The starting design was a helical minibinder of 94 residues, modelled with its first and third helices against an HPr family phosphocarrier protein from a Desulfobacteraceae bacterium.

Target: MTIIEKDVVVHNHHGIHGRVAAGLAQIAARNKVILQIIHGGEAVDCSSILEVLSMAFVYGTRVTIRIEGEGRKAAKALAAVEKLLTAGREE

Starting binder: SEEELMEMIQENAVKFVKLVRLIKRGDMAAIKELRKVYRKMKYYIRRLIRRLKAKGDDDFVKMLKQLLKTIRDLKKKYAGATAEDAEDEAEENQ

Predicted starting complex, target first:
Amino acid sequence: MTIIEKDVVVHNHHGIHGRVAAGLAQIAARNKVILQIIHGGEAVDCSSILEVLSMAFVYGTRVTIRIEGEGRKAAKALAAVEKLLTAGREE
Amino acid sequence: SEEELMEMIQENAVKFVKLVRLIKRGDMAAIKELRKVYRKMKYYIRRLIRRLKAKGDDDFVKMLKQLLKTIRDLKKKYAGATAEDAEDEAEENQ
């Protein structure tokens, strides 16, 4: 069981909107990890699409990605999350 | 458009979560507004699902159906179930 935290800046031009929120949930499910976004001292569980959308994370927001899971799977999930949040400026 | 529908869904998701928090803290006046926000979200989500099904975007449709179930379950819990809820759920599971 491993916990990984990394700071990421949201580069999705429309923020963490519906397609990005769905992608985060899929990453957590596929890798069987607990995936959270931490901002302002609050943690949002990315398995809850409603909670992610309700936070309205905009372009340029600095967040901490926290992943808890088996070490190889946690590392894989983090790489996927980084790709989604930085490459998602196309969508 | 897809973008406009998603903007409406996200705007109402912010309101929905705030209203649930108010009801949890004992503000029962928020129940009527939660019902209104739920109906708006249901309308926009269903319209977006129809557009995405026409495009064959099955993954995003699955996410939207999950969101719809989530808000319906929360609305039932904090604002009361209705006969419409059972009909809606049956239709969505087809």

Binder Phe16, Val17, Leu67, Thr70 and Ile71 gathered around target Leu50. Binder Glu2 and Asp57 formed salt bridges with target Arg19, while binder Gln10 hydrogen-bonded to the backbone of target Leu53. All structures and binding outcomes here were computed, and none was measured. Every mutation was made in the binder, on the best design so far, the incumbent.

The first design was E2W+M63I. Glu2 had paired with target Arg19, and Met63 had rested on target Ala22 and Ile49. With these mutations, the predicted interaction was undermined. Ile63 added target Gln26, but Trp2 merely lay against the arginine, perhaps a poor exchange for a complementary charge.

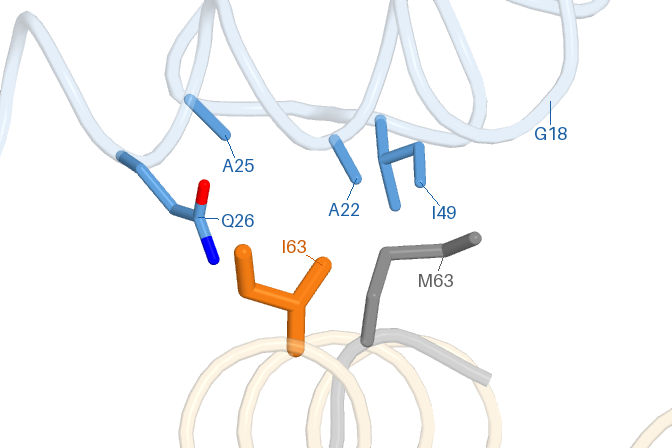
M63I, with the old side chain in gray, the new in orange, and target residues including Ala22, Gln26 and Ile49 in blue. Each close-up shows one of several predicted models, with close polar atoms joined by dashes; some don't hold up in repeat predictions, and the text doesn't count them.

Q10H+V17L changed the glutamine bonded to target Leu53 and the valine touching target Leu50 and Ser54. Predicted affinity fell relative to the incumbent. His10 bonded to the backbones of target Leu53 and Ser54, and Leu17 traded target Ser54 for Glu51. The loss had no obvious cause, though leucine may have fitted less well.

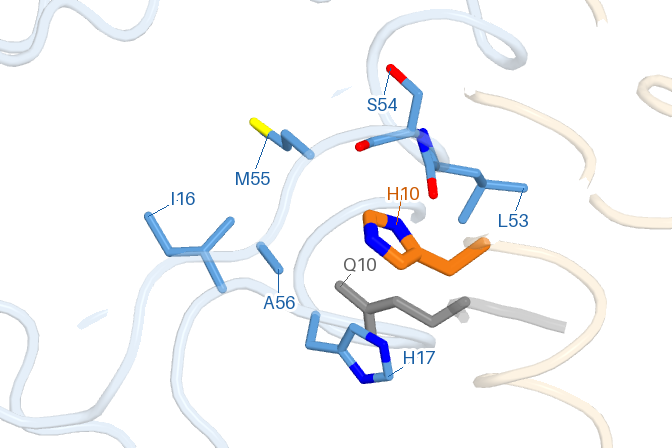
Q10H near target Leu53, Ser54 and Met55.

In F60W+T70I, the phenylalanine had covered target Gly18 and Arg19, and the threonine had met target Leu50. The predicted effect was weaker binding. Both replacements kept those partners and Trp60 added target Ala22, but binder Met63 lost target Ile49, so the larger ring may have crowded its neighbour.

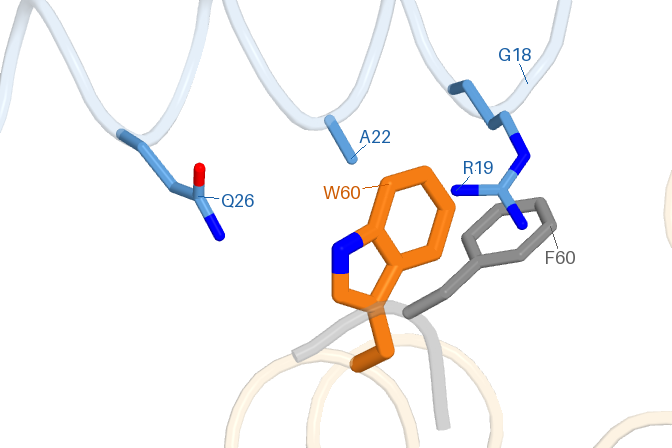
F60W beside target Gly18, Arg19 and Ala22.

E2H+Q10R replaced the polar partners of target Arg19 and Leu53. The prediction was a worse binder. His2 found no lasting contact and Arg10 only grazed target Leu53 and Ala56, suggesting that a salt bridge and a hydrogen bond had been given up for little.

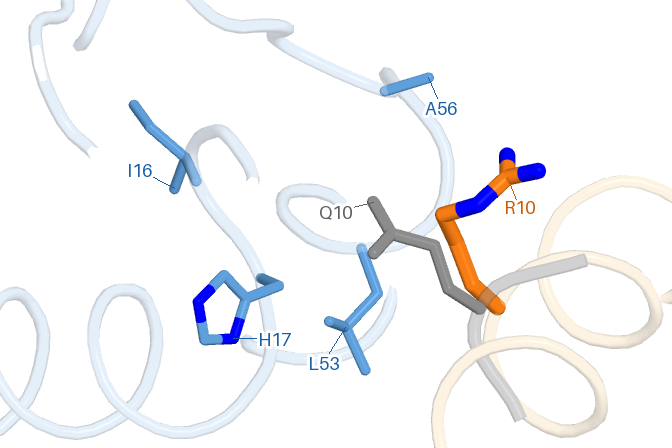
Q10R with target Leu53 and Ala56.

D57E+M63R lengthened an acid paired with target Arg19 and replaced the methionine on target Ala22 and Ile49. Together they reinforced the modelled interaction, and this design became the incumbent. Glu57 kept the salt bridge, while Arg63 retained the methionine's partners and added target Ala25 and Gln26. Arginine's long stem can lie along a helix while its charged tip stays hydrated, which may have helped, although neither mutation was tried alone.

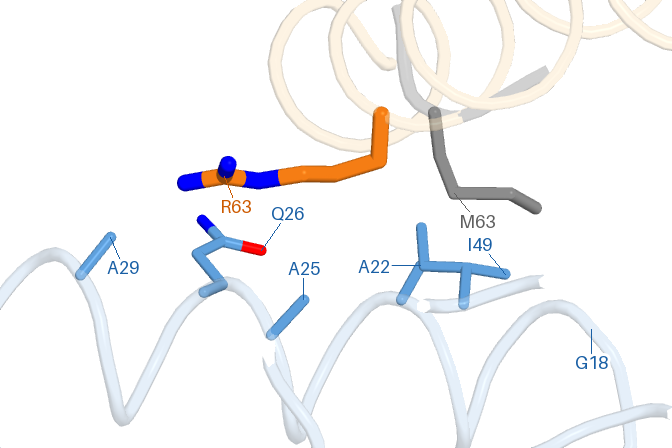
M63R among target Ala22, Ala25, Gln26 and Ile49.

On that background, Q10R+L67M altered the glutamine on target Leu53 and the leucine on target Ile49 and Leu50. Computed affinity decreased. Arg10 bonded to the backbones of target His14 and Phe57, and Met67 extended to target Leu53. These plausible contacts did not explain the decline.

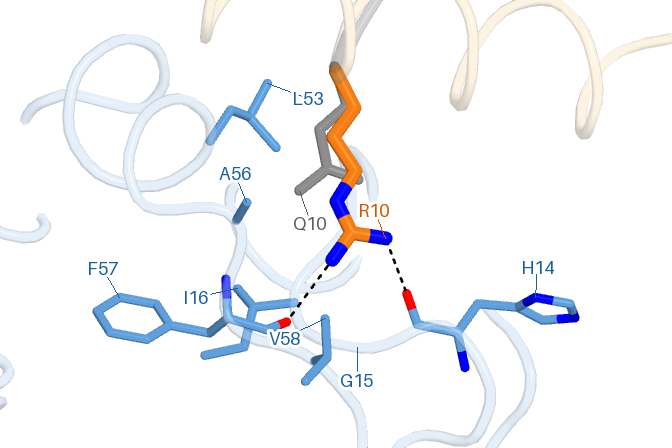
Q10R near target His14, Leu53 and Phe57.

L67H+I71Q put polar side chains in place of two aliphatic ones touching target Leu50. Binding was expected to be far weaker. Both still reached that leucine, and His67 even bonded to its backbone. Burying polar groups against a hydrocarbon side chain probably cost more than the bond returned.

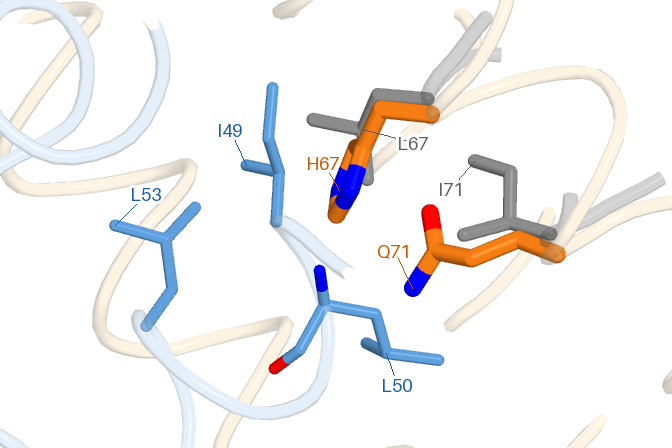
L67H+I71Q around target Ile49, Leu50 and Leu53.

F16H+V17L changed two more neighbours of target Leu50, the valine also touching target Ser54. It was modelled as a poorer binder. His16 stayed on the target leucine, but binder Leu17 and Ile71 came off it, and binder Leu67 lost target Ile49. The hydrophobic cluster seemed to have loosened.

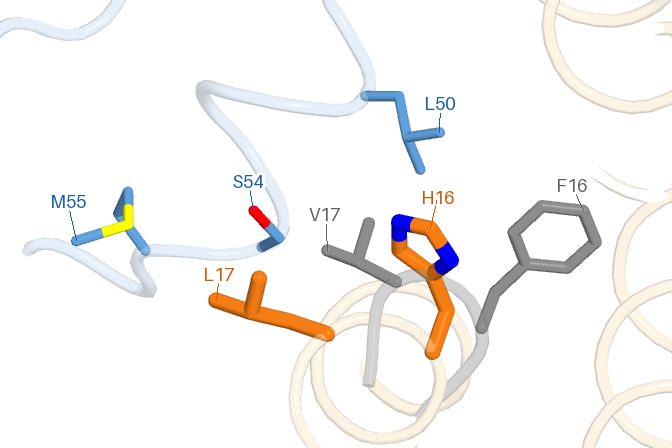
F16H+V17L beside target Leu50 and Ser54.

E57W+R63W replaced the acid paired with target Arg19 and the arginine spanning target Ala22, Ala25, Gln26 and Ile49. The two tryptophans severely undermined the predicted interaction. No reliable pose emerged, leaving excess bulk and lost charge pairing as guesses.

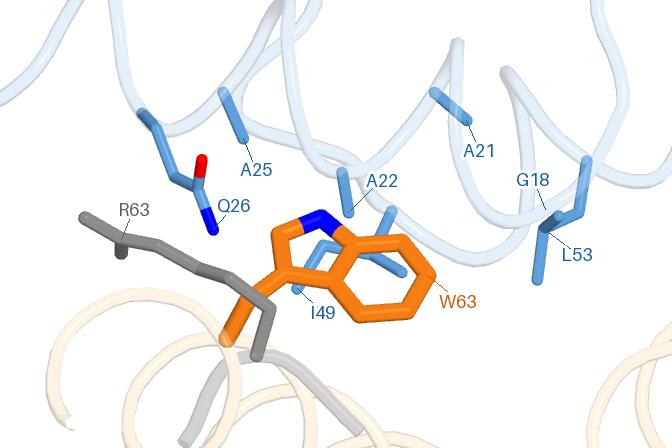
R63W with target Ala22, Ala25, Gln26 and Ile49.

Before V14L+E57V, Val14 had touched target Ser54 and Glu57 had paired with target Arg19. Predicted affinity dropped far below the incumbent's. Leu14 added target Ala56, but Val57 made no persistent contact, so the missing salt bridge was a reasonable suspect.

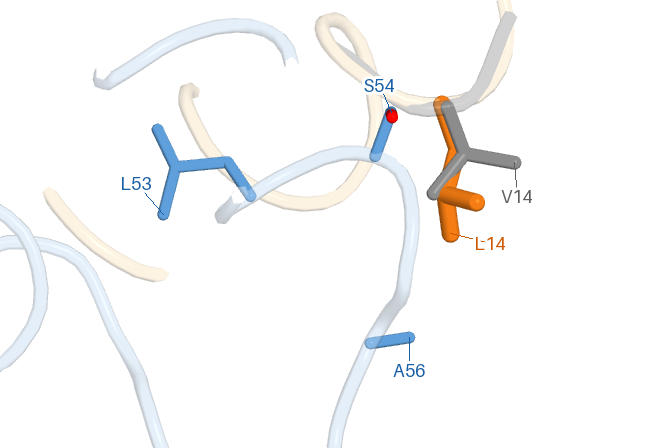
V14L near target Ser54 and Ala56.

D59R+L74A changed an aspartate hydrogen-bonded to target Gln26 and a leucine at the fringe of target Leu50. Binding was predicted to be about the same, and the incumbent stayed. Arg59 leaned on the glutamine without the bond, close to the like charge of target Arg30, and Ala74 had no regular partner. Both positions were apparently peripheral enough to tolerate this.

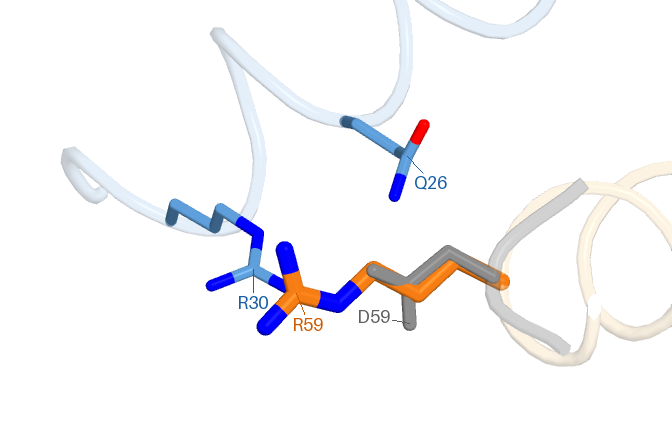
D59R with target Gln26 and Arg30.

D59S+L67R replaced that same aspartate and the leucine against target Ile49 and Leu50. The computed result was a much worse binder, which could not be placed with confidence. Since position 59 had just tolerated a change, a charge in the hydrophobic cluster was the likelier cause.

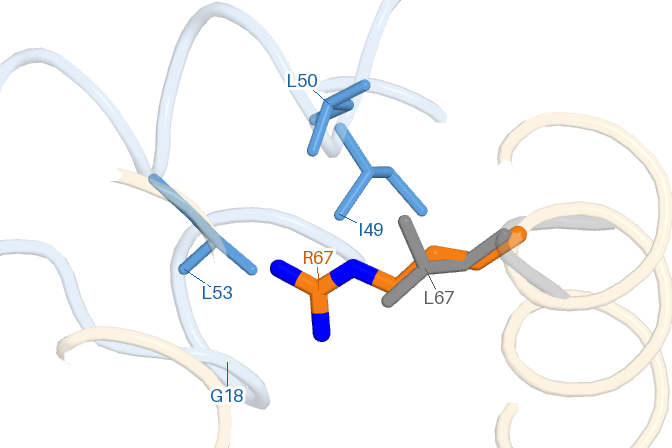
L67R laid onto the earlier design's pose, near target Ile49, Leu50 and Leu53.

In I9Q+K62Y, the isoleucine had only brushed target Leu53, and the lysine had no consistent target contact. The pair strengthened the predicted interaction and was carried forward in a new incumbent. Gln9 bonded to the backbone of target Gly18, while Tyr62 stayed out of the interface. The first helix also engaged a target loop: binder Met6 met target His14, and binder Gln10 exchanged its backbone bond to target Leu53 for one to His14. Binder Glu2 lost its salt bridge, which was evidently dispensable here. Gln9 plausibly favoured this arrangement, though a contribution from Tyr62 could not be excluded.

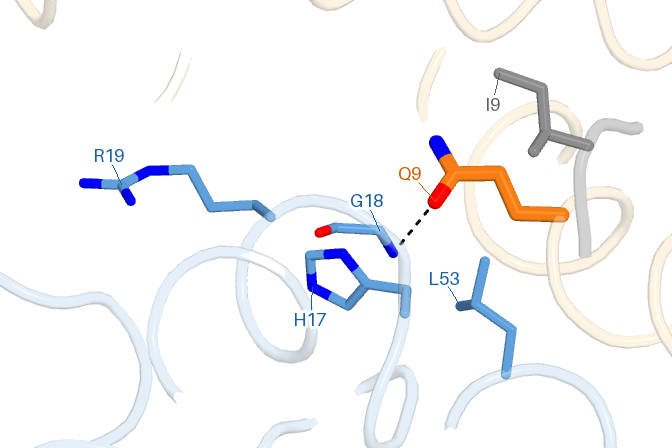
I9Q among target His17, Gly18, Arg19 and Leu53.

E3L+Q10V altered the glutamate on target His14 and the glutamine now bonded to the backbones of target His14 and Phe57. Modelled affinity fell steeply, with no trustworthy pose. Valine's side chain cannot make those hydrogen bonds, which may have released the target loops.

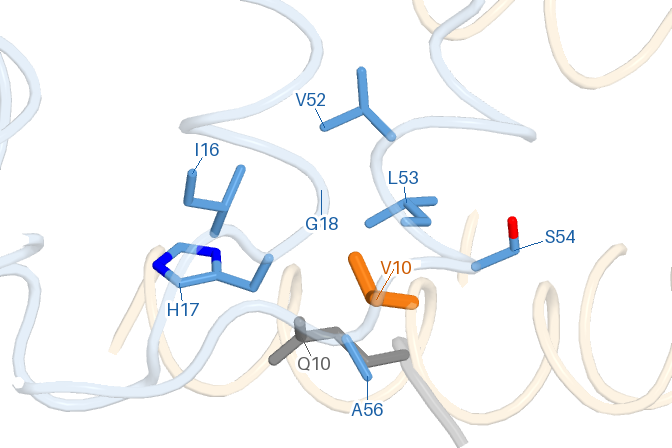
Q10V superposed on the earlier design's pose, near target Ile16, Leu53 and Ala56.

E57A+L64F changed an acid that by now only skimmed target Arg19 and a leucine on target Ala22. The expected effect was far weaker binding. Ala57 held no contact, Phe64 added target Gly18, and binder Gln9 and Gln10 lost their bonds to target Gly18 and His14. The ring may have displaced the first helix, although removing the acid could also have mattered.

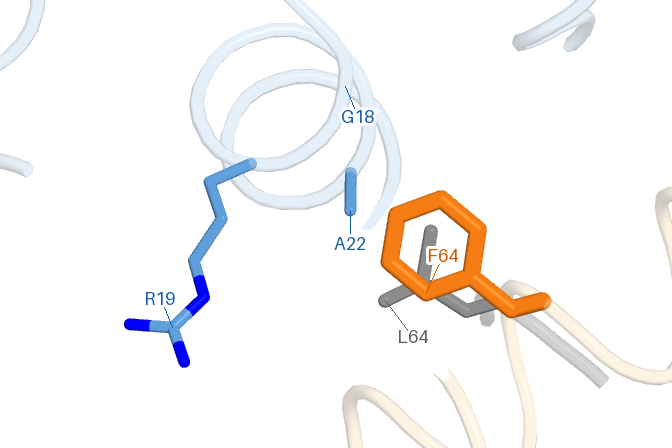
L64F beside target Gly18, Arg19 and Ala22.

In A13Q+R63H, the alanine had sat against target Leu53 and Ser54, and the arginine had touched target Ala25 and bonded to Gln26. A far worse binder was predicted, and its placement was uncertain. Glutamine may have been too large for the alanine's space, or histidine a poor substitute for arginine's reach.

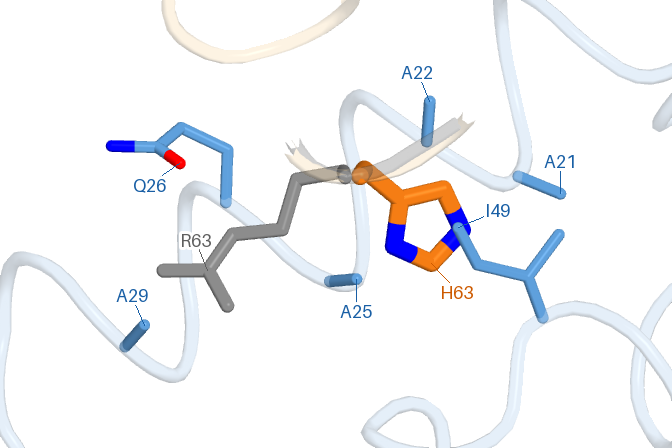
R63H overlaid on the earlier design's pose, with target Ala22, Ala25 and Gln26.

L52V+E89A shortened a leucine on target Arg19 and a glutamate outside the interface. The changes weakened the computed interaction. Val52 scarcely reached the arginine, binder Glu3 and Met6 left target His14, and binder Gln9 lost its backbone bond. The longer leucine may have helped hold the newer arrangement.

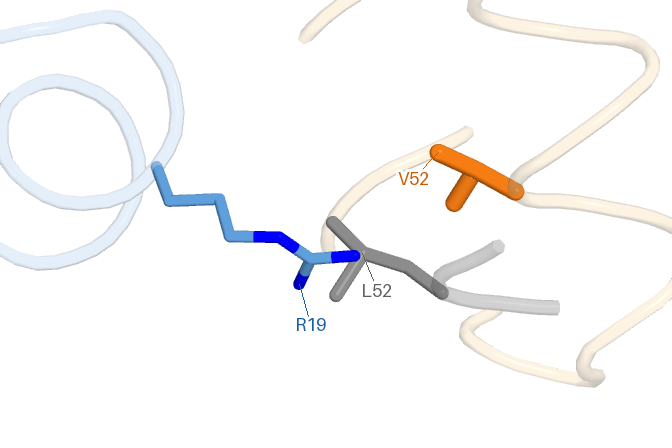
L52V next to target Arg19.

V17A+L48I changed the valine on target Leu50 and Ser54 and the leucine on target Gly18. Expected affinity was far lower than the incumbent's. Without a dependable pose, a cavity left by alanine or a poor fit of isoleucine remained conjecture.

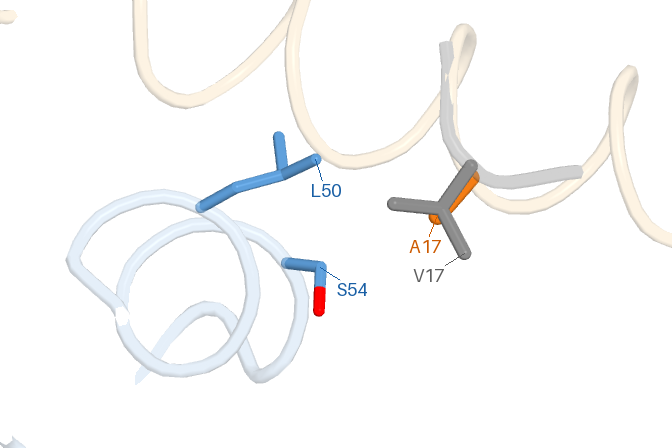
V17A with target Leu50 and Ser54.

V17I+I71V enlarged one side chain on target Leu50 and trimmed another. Binding was predicted to become much weaker. Both kept their partners, yet binder Met6, Gln9 and Gln10 lost contacts with target His14 or Gly18. Small changes in the cluster may have been transmitted along the first helix.

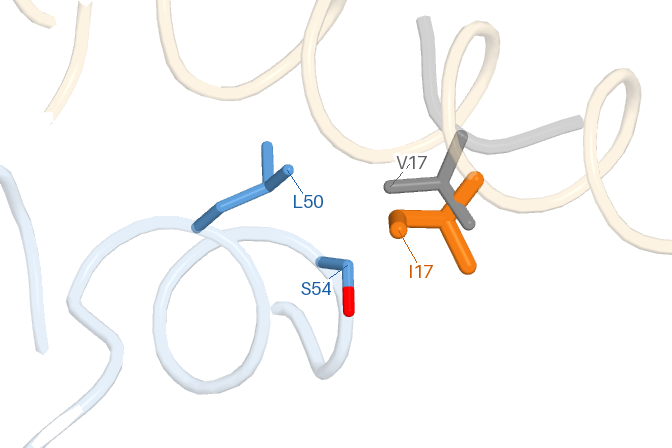
V17I beside target Leu50 and Ser54.

The best design overall was I9Q+D57E+K62Y+M63R, predicted to bind far better than the start, with a confidently modelled interface.

Final binder: SEEELMEMQQENAVKFVKLVRLIKRGDMAAIKELRKVYRKMKYYIRRLIRRLKAKGEDDFVYRLKQLLKTIRDLKKKYAGATAEDAEDEAEENQ

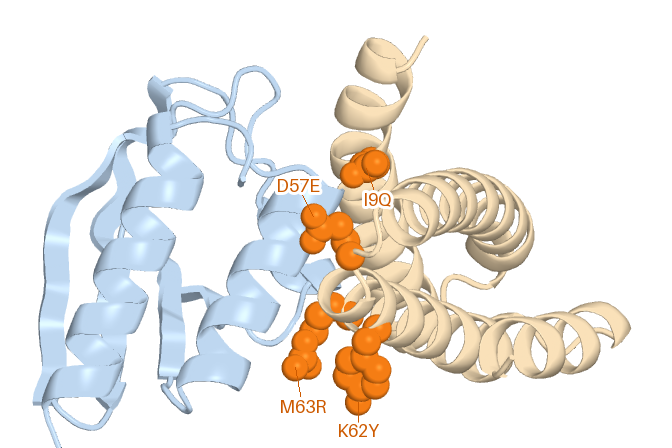
The whole final complex, with the target pale blue, the binder pale orange, and side chains that differ from the start as orange spheres.

For this target, the predictions favoured a closely fitted hydrophobic cluster around its Leu50, made of binder Phe16, Val17, Leu67 and Ile71, with small Ala13 and Val14 against target Ser54. They favoured glutamines at binder positions 9 and 10, bonding to the target backbone at Gly18, His14 and Phe57. Along the target helix from Gly18 to Gln26, the preferred design used leucines at 48, 52 and 64, phenylalanine at 60 and a long arginine at 63, and kept an acid at 57. Binder positions 59 and 74 looked tolerant.

The predictions disfavoured polar or charged residues in the cluster, even modest reshaping of it, and larger aromatics against that target helix. Regaining the salt bridge from binder Glu2 did not rescue designs that lost their hold on target His14 and Gly18. Because mutations always came in pairs, these preferences for individual positions remain inferences.